Target, the addiction module toxin RelE from an Alphaproteobacteria bacterium: MFTVVENPYFIKKASKILTDEQRIELIDFISVNYNRGDTISGSGGVKKLRFAHQTGKGKSGASRVIYLVLDQKGCVHLIDIFEKNTKENLSDADKNAMKKLTEILKK

Starting nanobody: QVQLQESGGGLVQPGGSLRLSCAASGSIFSIVQMGWYRQAPGKQRELVAAIQDDGSTDYADSVKGRFTISRDNAKNTVYLQMNSLKPEDTAVYYCTAVIGDDYRLYWGQGTQVTVSS

Computed backbone of the complex, before any changes:
């Protein structure tokens, strides 16, 4: 199992979308399934993964989870989360911000 | 749409062994992961062990070397062999299955494991 680290922005976003129980379920899922996500082109290696949850605090029962795997450190950083159907595509600005964040986290 | 039935819990002395079983039924053709959680009184549920559809396994640090997860694909059954049991292993153990391309999580009813002298 990889260690899962919740970044501050992820914590803020997840508190509006997931219950505490659902957040723990997501963390446990990512700790063993981090290789299943798709790499976001132009992001510096950030991955995305759809995760079904029962209805939480938000409007839908599924979320898109944004994360970075640091293989050499044996950890995964949870970066962002948004509800299904609230954001279809990441902008170039989003991807550039992710790339800058990855440079910091890889140190 | 998936039902999970655990068995094999009970009372055992420290240092003893138990084998838990969990049979999956229903819409089982898209199971990508099976696993075991546990919850002790007054504590958070924790993931104990998971087995993927490719056969790879993961364990919590607290159980590594003592617990072994295995799967019988013909029976859609997962097993947890628990050796060298400690009082700290006392909990309700829940079978889980993760299904489909959106990774929906299903839970069993739980089975009690008690490790006491």

The site comprised a helical stretch of the target from E21 to N33, strand residues around L49 to Q54, and the loop residues M1 and R36. The nanobody's CDR3 lay against target F29 and the strand, CDR1 and CDR2 met N33 and R36, and the framework contacted E21, I24, E25 and D28. Residues are numbered sequentially along each chain, not by an antibody scheme.

All structures were predicted, and every effect came from comparing modelled interfaces, not from measurement. Each trial altered the parent sequence, meaning the best design up to that point.

## Trial 1: L105V

Binder L105, in CDR3, rested against target E25. With valine there, the modelled interaction got weaker. V105 touched target F51 instead, and binder Q52 lost its hydrogen bond to target N33. The shorter side chain probably covered this patch less well.

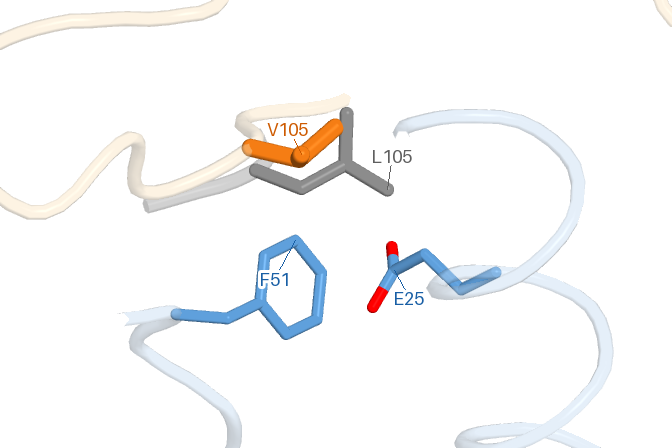
L105V beside target E25 and F51, with the old side chain gray, the new one orange and target residues blue. These views use one predicted model apiece and draw its polar contacts as dashes; the text goes by what most predictions agree on, which may be fewer bonds.

## Trial 2: D53I

In CDR2, D53 formed a salt bridge with target R36. Isoleucine brought a large predicted loss, and the model could no longer place the nanobody reliably. An uncharged side chain cannot pair with arginine, which suggests that the bridge was an anchor.

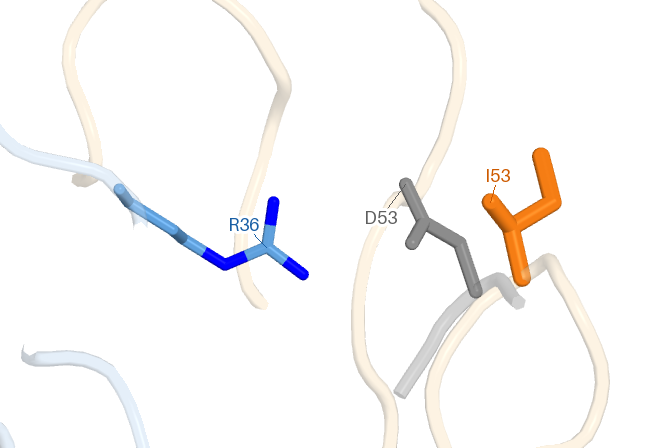
D53I and target R36.

## Trial 3: V32I/Y103F

The backbone of binder V32, in CDR1, hydrogen-bonded to target R36, while Y103, in CDR3, lay against target F29, R36 and L49. The double replacement scored below the parent sequence. Both positions kept their contacts, and I32 added packing on R36, but binder Y37 lost its hydrogen bond to target D28 and L105 left target E25. Neither replacement could be blamed individually.

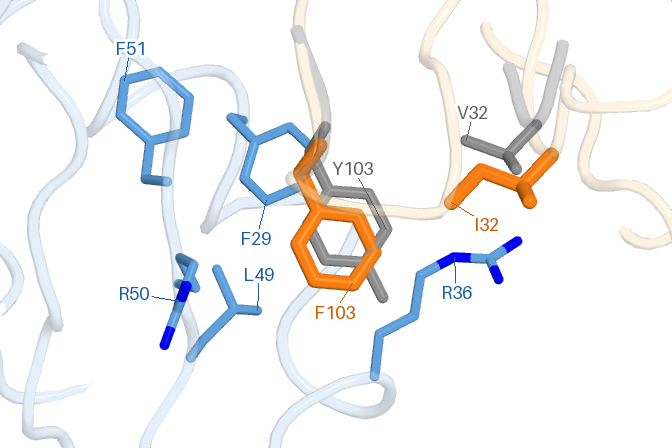
V32I/Y103F with target F29, R36, L49, R50 and F51.

## Trial 4: D101Y

D101, in CDR3, only grazed target R50. By the model, the tyrosine variant was far less likely to bind, and it had no dependable pose. So faint a contact hardly explained this, though an acid near R50 may have mattered.

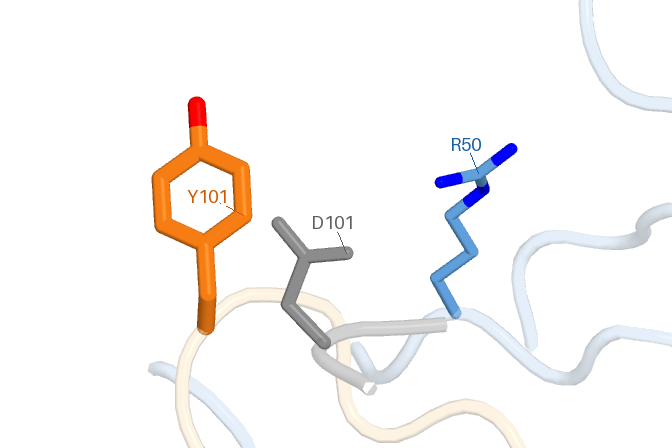
D101Y near target R50.

## Trial 5: D102P

Binder D102 sat against target R50 and A52, with a backbone hydrogen bond to A52. Proline gave a predicted gain and entered the parent sequence.

P102 touched R50, A52 and A62, and neighbouring Y103 now made backbone hydrogen bonds with target R50 and A52. Binder W107 gained a hydrogen bond to target E25, although those from Y37 to target D28 and Q52 to target N33 disappeared. Proline restricts the backbone and probably held CDR3 in a shape suited to pairing with the strand.

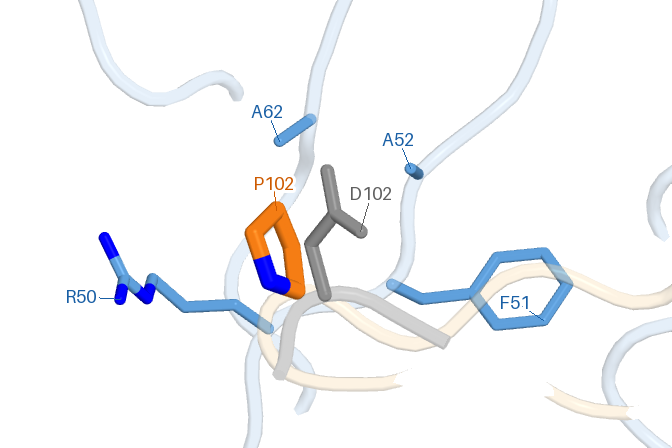
D102P with target R50, F51, A52 and A62.

## Trial 6: R104M

In CDR3, R104 leaned on target A52. Methionine left the modelled interaction about the same and was not retained. It touched A52 and Q54, so the arginine's charge appeared dispensable.

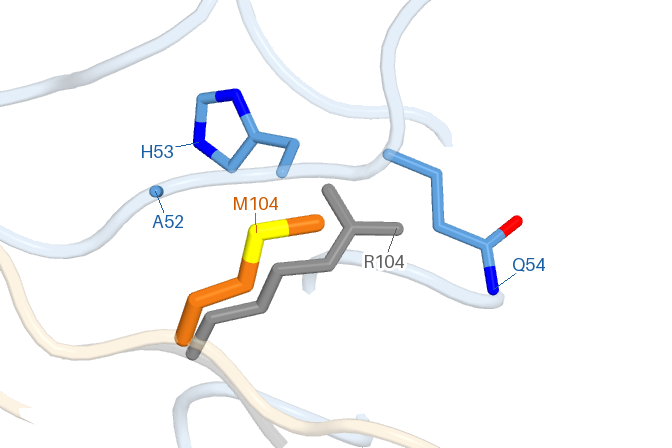
R104M beside target A52, H53 and Q54.

## Trial 7: Y103R

Binder Y103 contacted target F29, R36 and L49 while its backbone paired with the strand. The arginine variant scored far below the parent sequence, with no trustworthy placement. It likely suffered from losing the ring against F29 and L49, and perhaps from placing positive charge near R36.

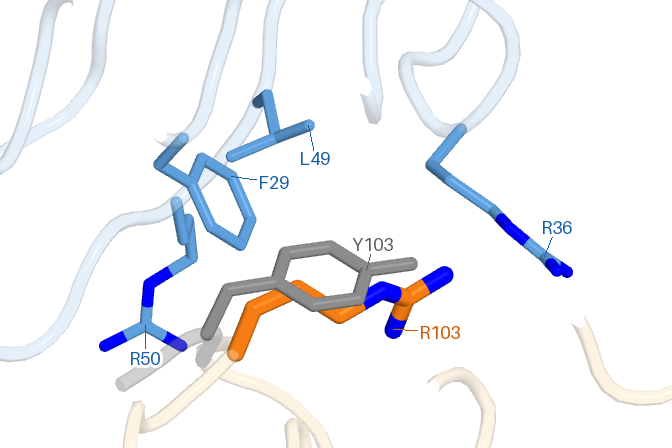
Y103R with target F29, R36, L49 and R50.

## Trial 8: V32Y/D101E

In the parent sequence, binder V32 touched target R36 and bonded to it through the backbone, and D101 had a salt bridge with target R50. Replacing both weakened the modelled interaction. Y32 preserved the R36 contacts, but E101 found no stable partner and W107 lost its hydrogen bond to target E25. The missing bridge was a plausible cause, though the tyrosine could also have contributed.

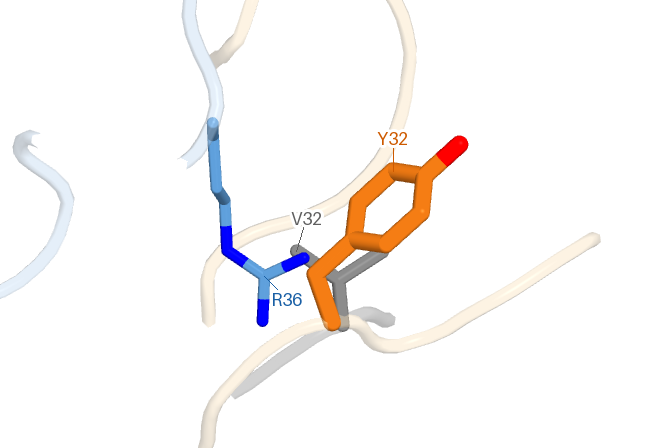
V32Y beside target R36.

## Trial 9: I28T/R104M

Binder I28, in CDR1, had no lasting target contact, and R104 touched target A52. The pair scored level with the parent sequence and was set aside. T28 also stayed off the target, while M104 reached A52, H53 and Q54 without evident benefit.

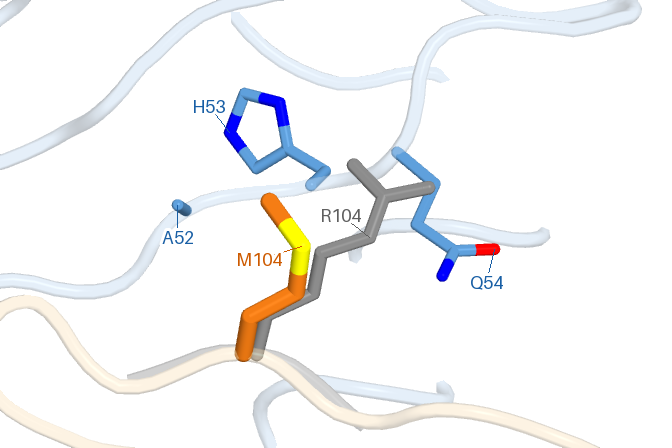
R104M with target A52, H53 and Q54.

## Trial 10: P102A/R104F

Binder P102 met target R50, A52 and A62, and R104 met A52. A large predicted loss followed their replacement. The alanine touched R50 and made a backbone hydrogen bond to target A52, on which F104 also rested. However, Y103 lost its strand pairing and D101 its bridge to R50. This fitted a shaping role for proline, although the phenylalanine's share was unknown.

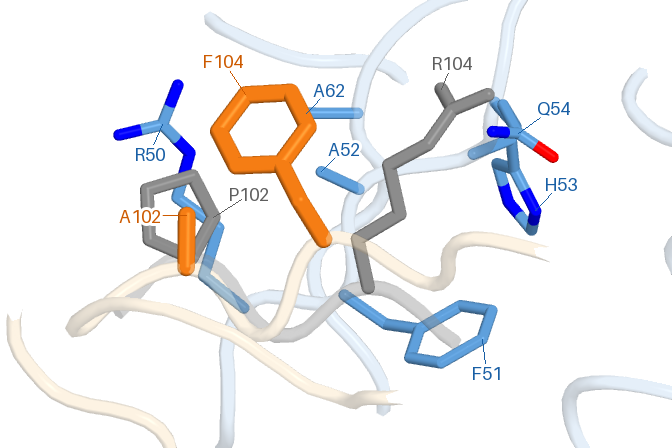
P102A/R104F along target R50 to Q54, with A62.

## Trial 11: P102D/Y103F

Binder P102 lay on target R50, A52 and A62, and Y103 on F29, R36 and L49. Restoring aspartate alongside phenylalanine made the nanobody less likely to bind, by the model. F103 kept the side-chain contacts, but backbone bonding to the strand reverted to D102 and target A52, and the D101 salt bridge vanished. Undoing the proline could account for this, leaving the role of the tyrosine hydroxyl unresolved.

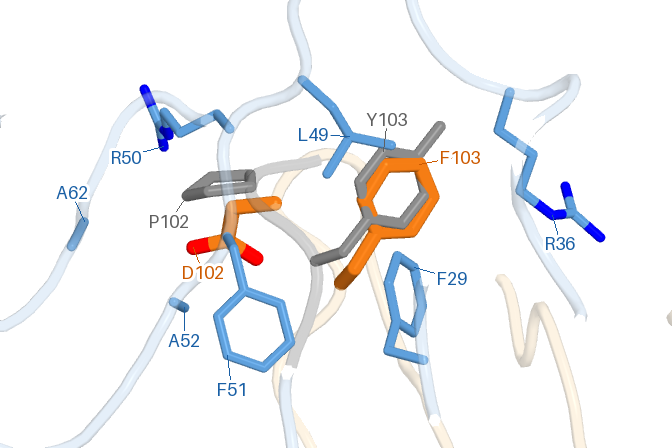
P102D/Y103F with target F29, R36, L49, R50 to A52, and A62.

## Trial 12: D101H

Binder D101 was paired with target R50. Histidine scored below the parent sequence. H101 made no persistent contact, and W107 lost its hydrogen bond to target E25. Taken with the tyrosine and glutamate variants, this suggested that a short acid suited the position best.

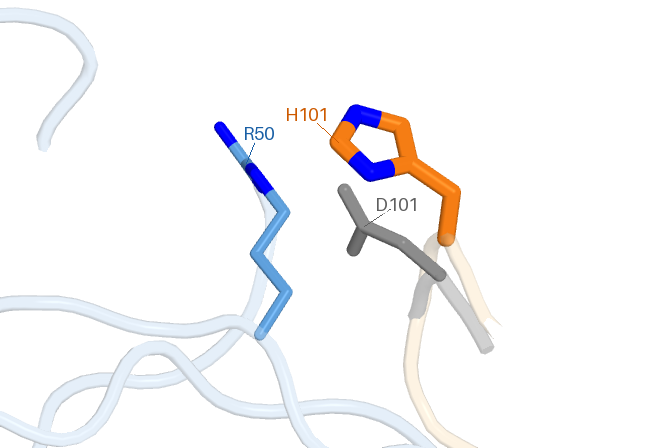
D101H near target R50.

## Trial 13: Q52K/R104M

Binder Q52, in CDR2, hydrogen-bonded to target R36, and R104 rested on target A52. The modelled interaction got stronger, and both replacements were carried forward.

K52 lay against target V32 and hydrogen-bonded to its backbone, M104 stayed on A52, and binder Y37 regained its bond to target D28. Since R104M alone had been neutral, lysine probably supplied the gain. Its long chain could cover the valine while its amine reached a backbone carbonyl.

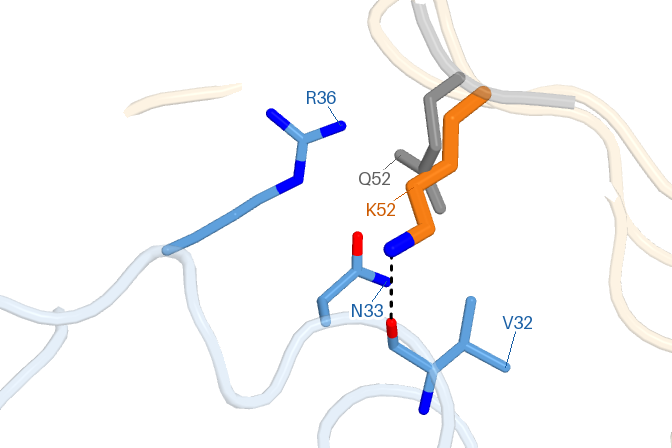
Q52K with target V32, N33 and R36.

## Trial 14: K52W

Binder K52 both packed against target V32 and bonded to its backbone. Tryptophan made the modelled interaction much weaker. W52 still touched V32 and hydrogen-bonded to target N33, but the backbone bond was gone. Framework contacts with target D28 rearranged, and binder D58 and L105 came off target V32 and E25, respectively. The bulky ring seemed to shift the wider interface.

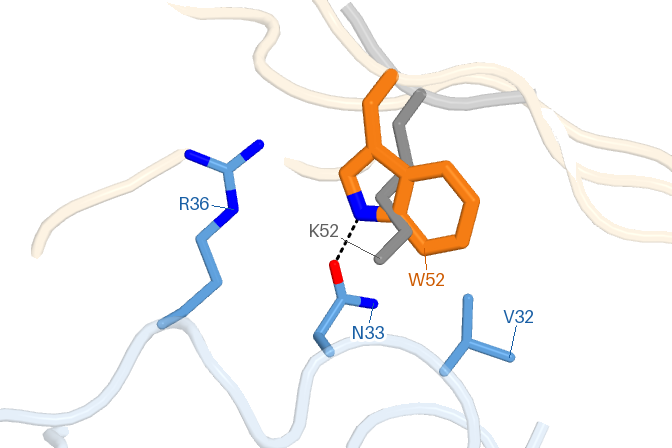
K52W with target V32, N33 and R36.

## Trial 15: Y59G

Y59, in CDR2, just brushed target M1. Glycine produced no clear predicted change and was not adopted. The contact remained marginal, suggesting that the ring contributed little to the interface.

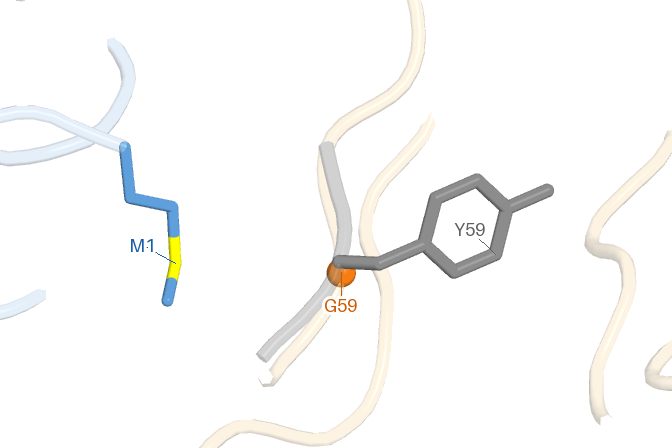
Y59G near target M1.

## Trial 16: L105Y

Binder L105 lay against target E25. The tyrosine variant scored above the parent sequence and took its place. Y105 kept E25 and also reached target F29 and F51. Its ring probably filled an aromatic patch that leucine and valine covered incompletely.

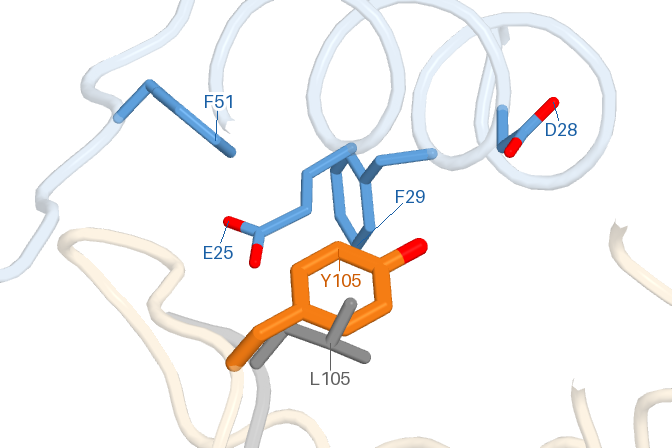
L105Y with target E25, D28, F29 and F51.

## Trial 17: Y103S

The ring of binder Y103 rested among target F29, R36 and L49. Serine caused a large predicted loss and left the pose uncertain. A small hydroxyl-bearing residue apparently could not substitute for the ring's surface.

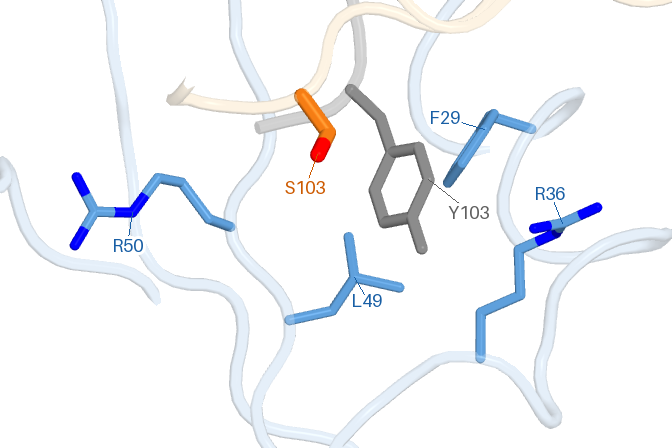
Y103S with target F29, R36, L49 and R50.

## Trial 18: Y103G

Besides those ring contacts, Y103 made backbone bonds to target R50 and A52. With glycine, the model judged binding far less likely and settled on no reliable arrangement. As with arginine and serine, the missing ring was the likely cause, perhaps compounded by a looser backbone.

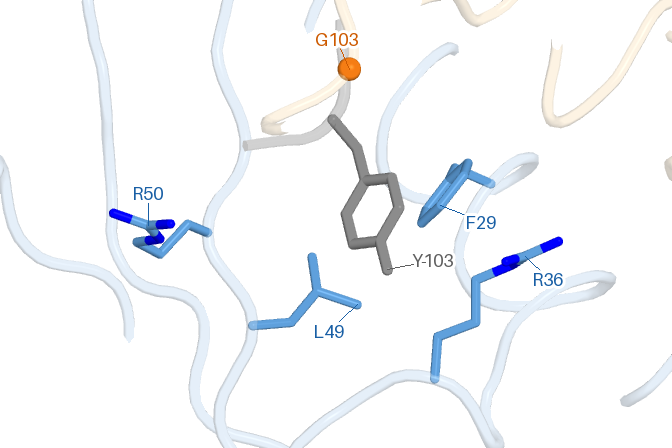
Y103G, laid onto the earlier design's pose, with target F29, R36, L49 and R50.

## The best design

The best design carried Q52K/D102P/R104M/L105Y. It scored far above the starting nanobody, and its interface was predicted with confidence.

Final sequence: QVQLQESGGGLVQPGGSLRLSCAASGSIFSIVQMGWYRQAPGKQRELVAAIKDDGSTDYADSVKGRFTISRDNAKNTVYLQMNSLKPEDTAVYYCTAVIGDPYMYYWGQGTQVTVSS

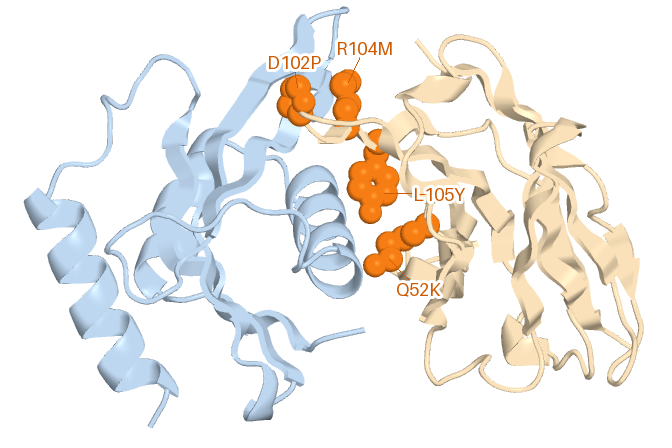
The whole final complex, with the target pale blue, the binder pale orange and side chains that differ from the start as orange spheres.

## What the predictions favored

The predictions favored aromatic cover for the target's hydrophobic patch: binder Y103 against F29, L49 and R36, and Y105 against E25, F29 and F51. Proline at 102 appeared to position the Y103 backbone for pairing with target R50 and A52. Around this core, they favored aspartates at binder 53 and 101, opposite target R36 and R50, and lysine at 52 against target V32.

Binder 104 accepted arginine or methionine, and replacements at 28 and 59 made little difference. The framework contacts from Y37, L47 and W107 were never tested directly.

The changes to avoid, by the model, were removing the ring at binder 103, replacing either aspartate, shortening 105 to valine and putting tryptophan at 52. Giving up P102, enlarging binder V32 and Y103F also appeared only in lower-scoring designs, but were each tried alongside another replacement.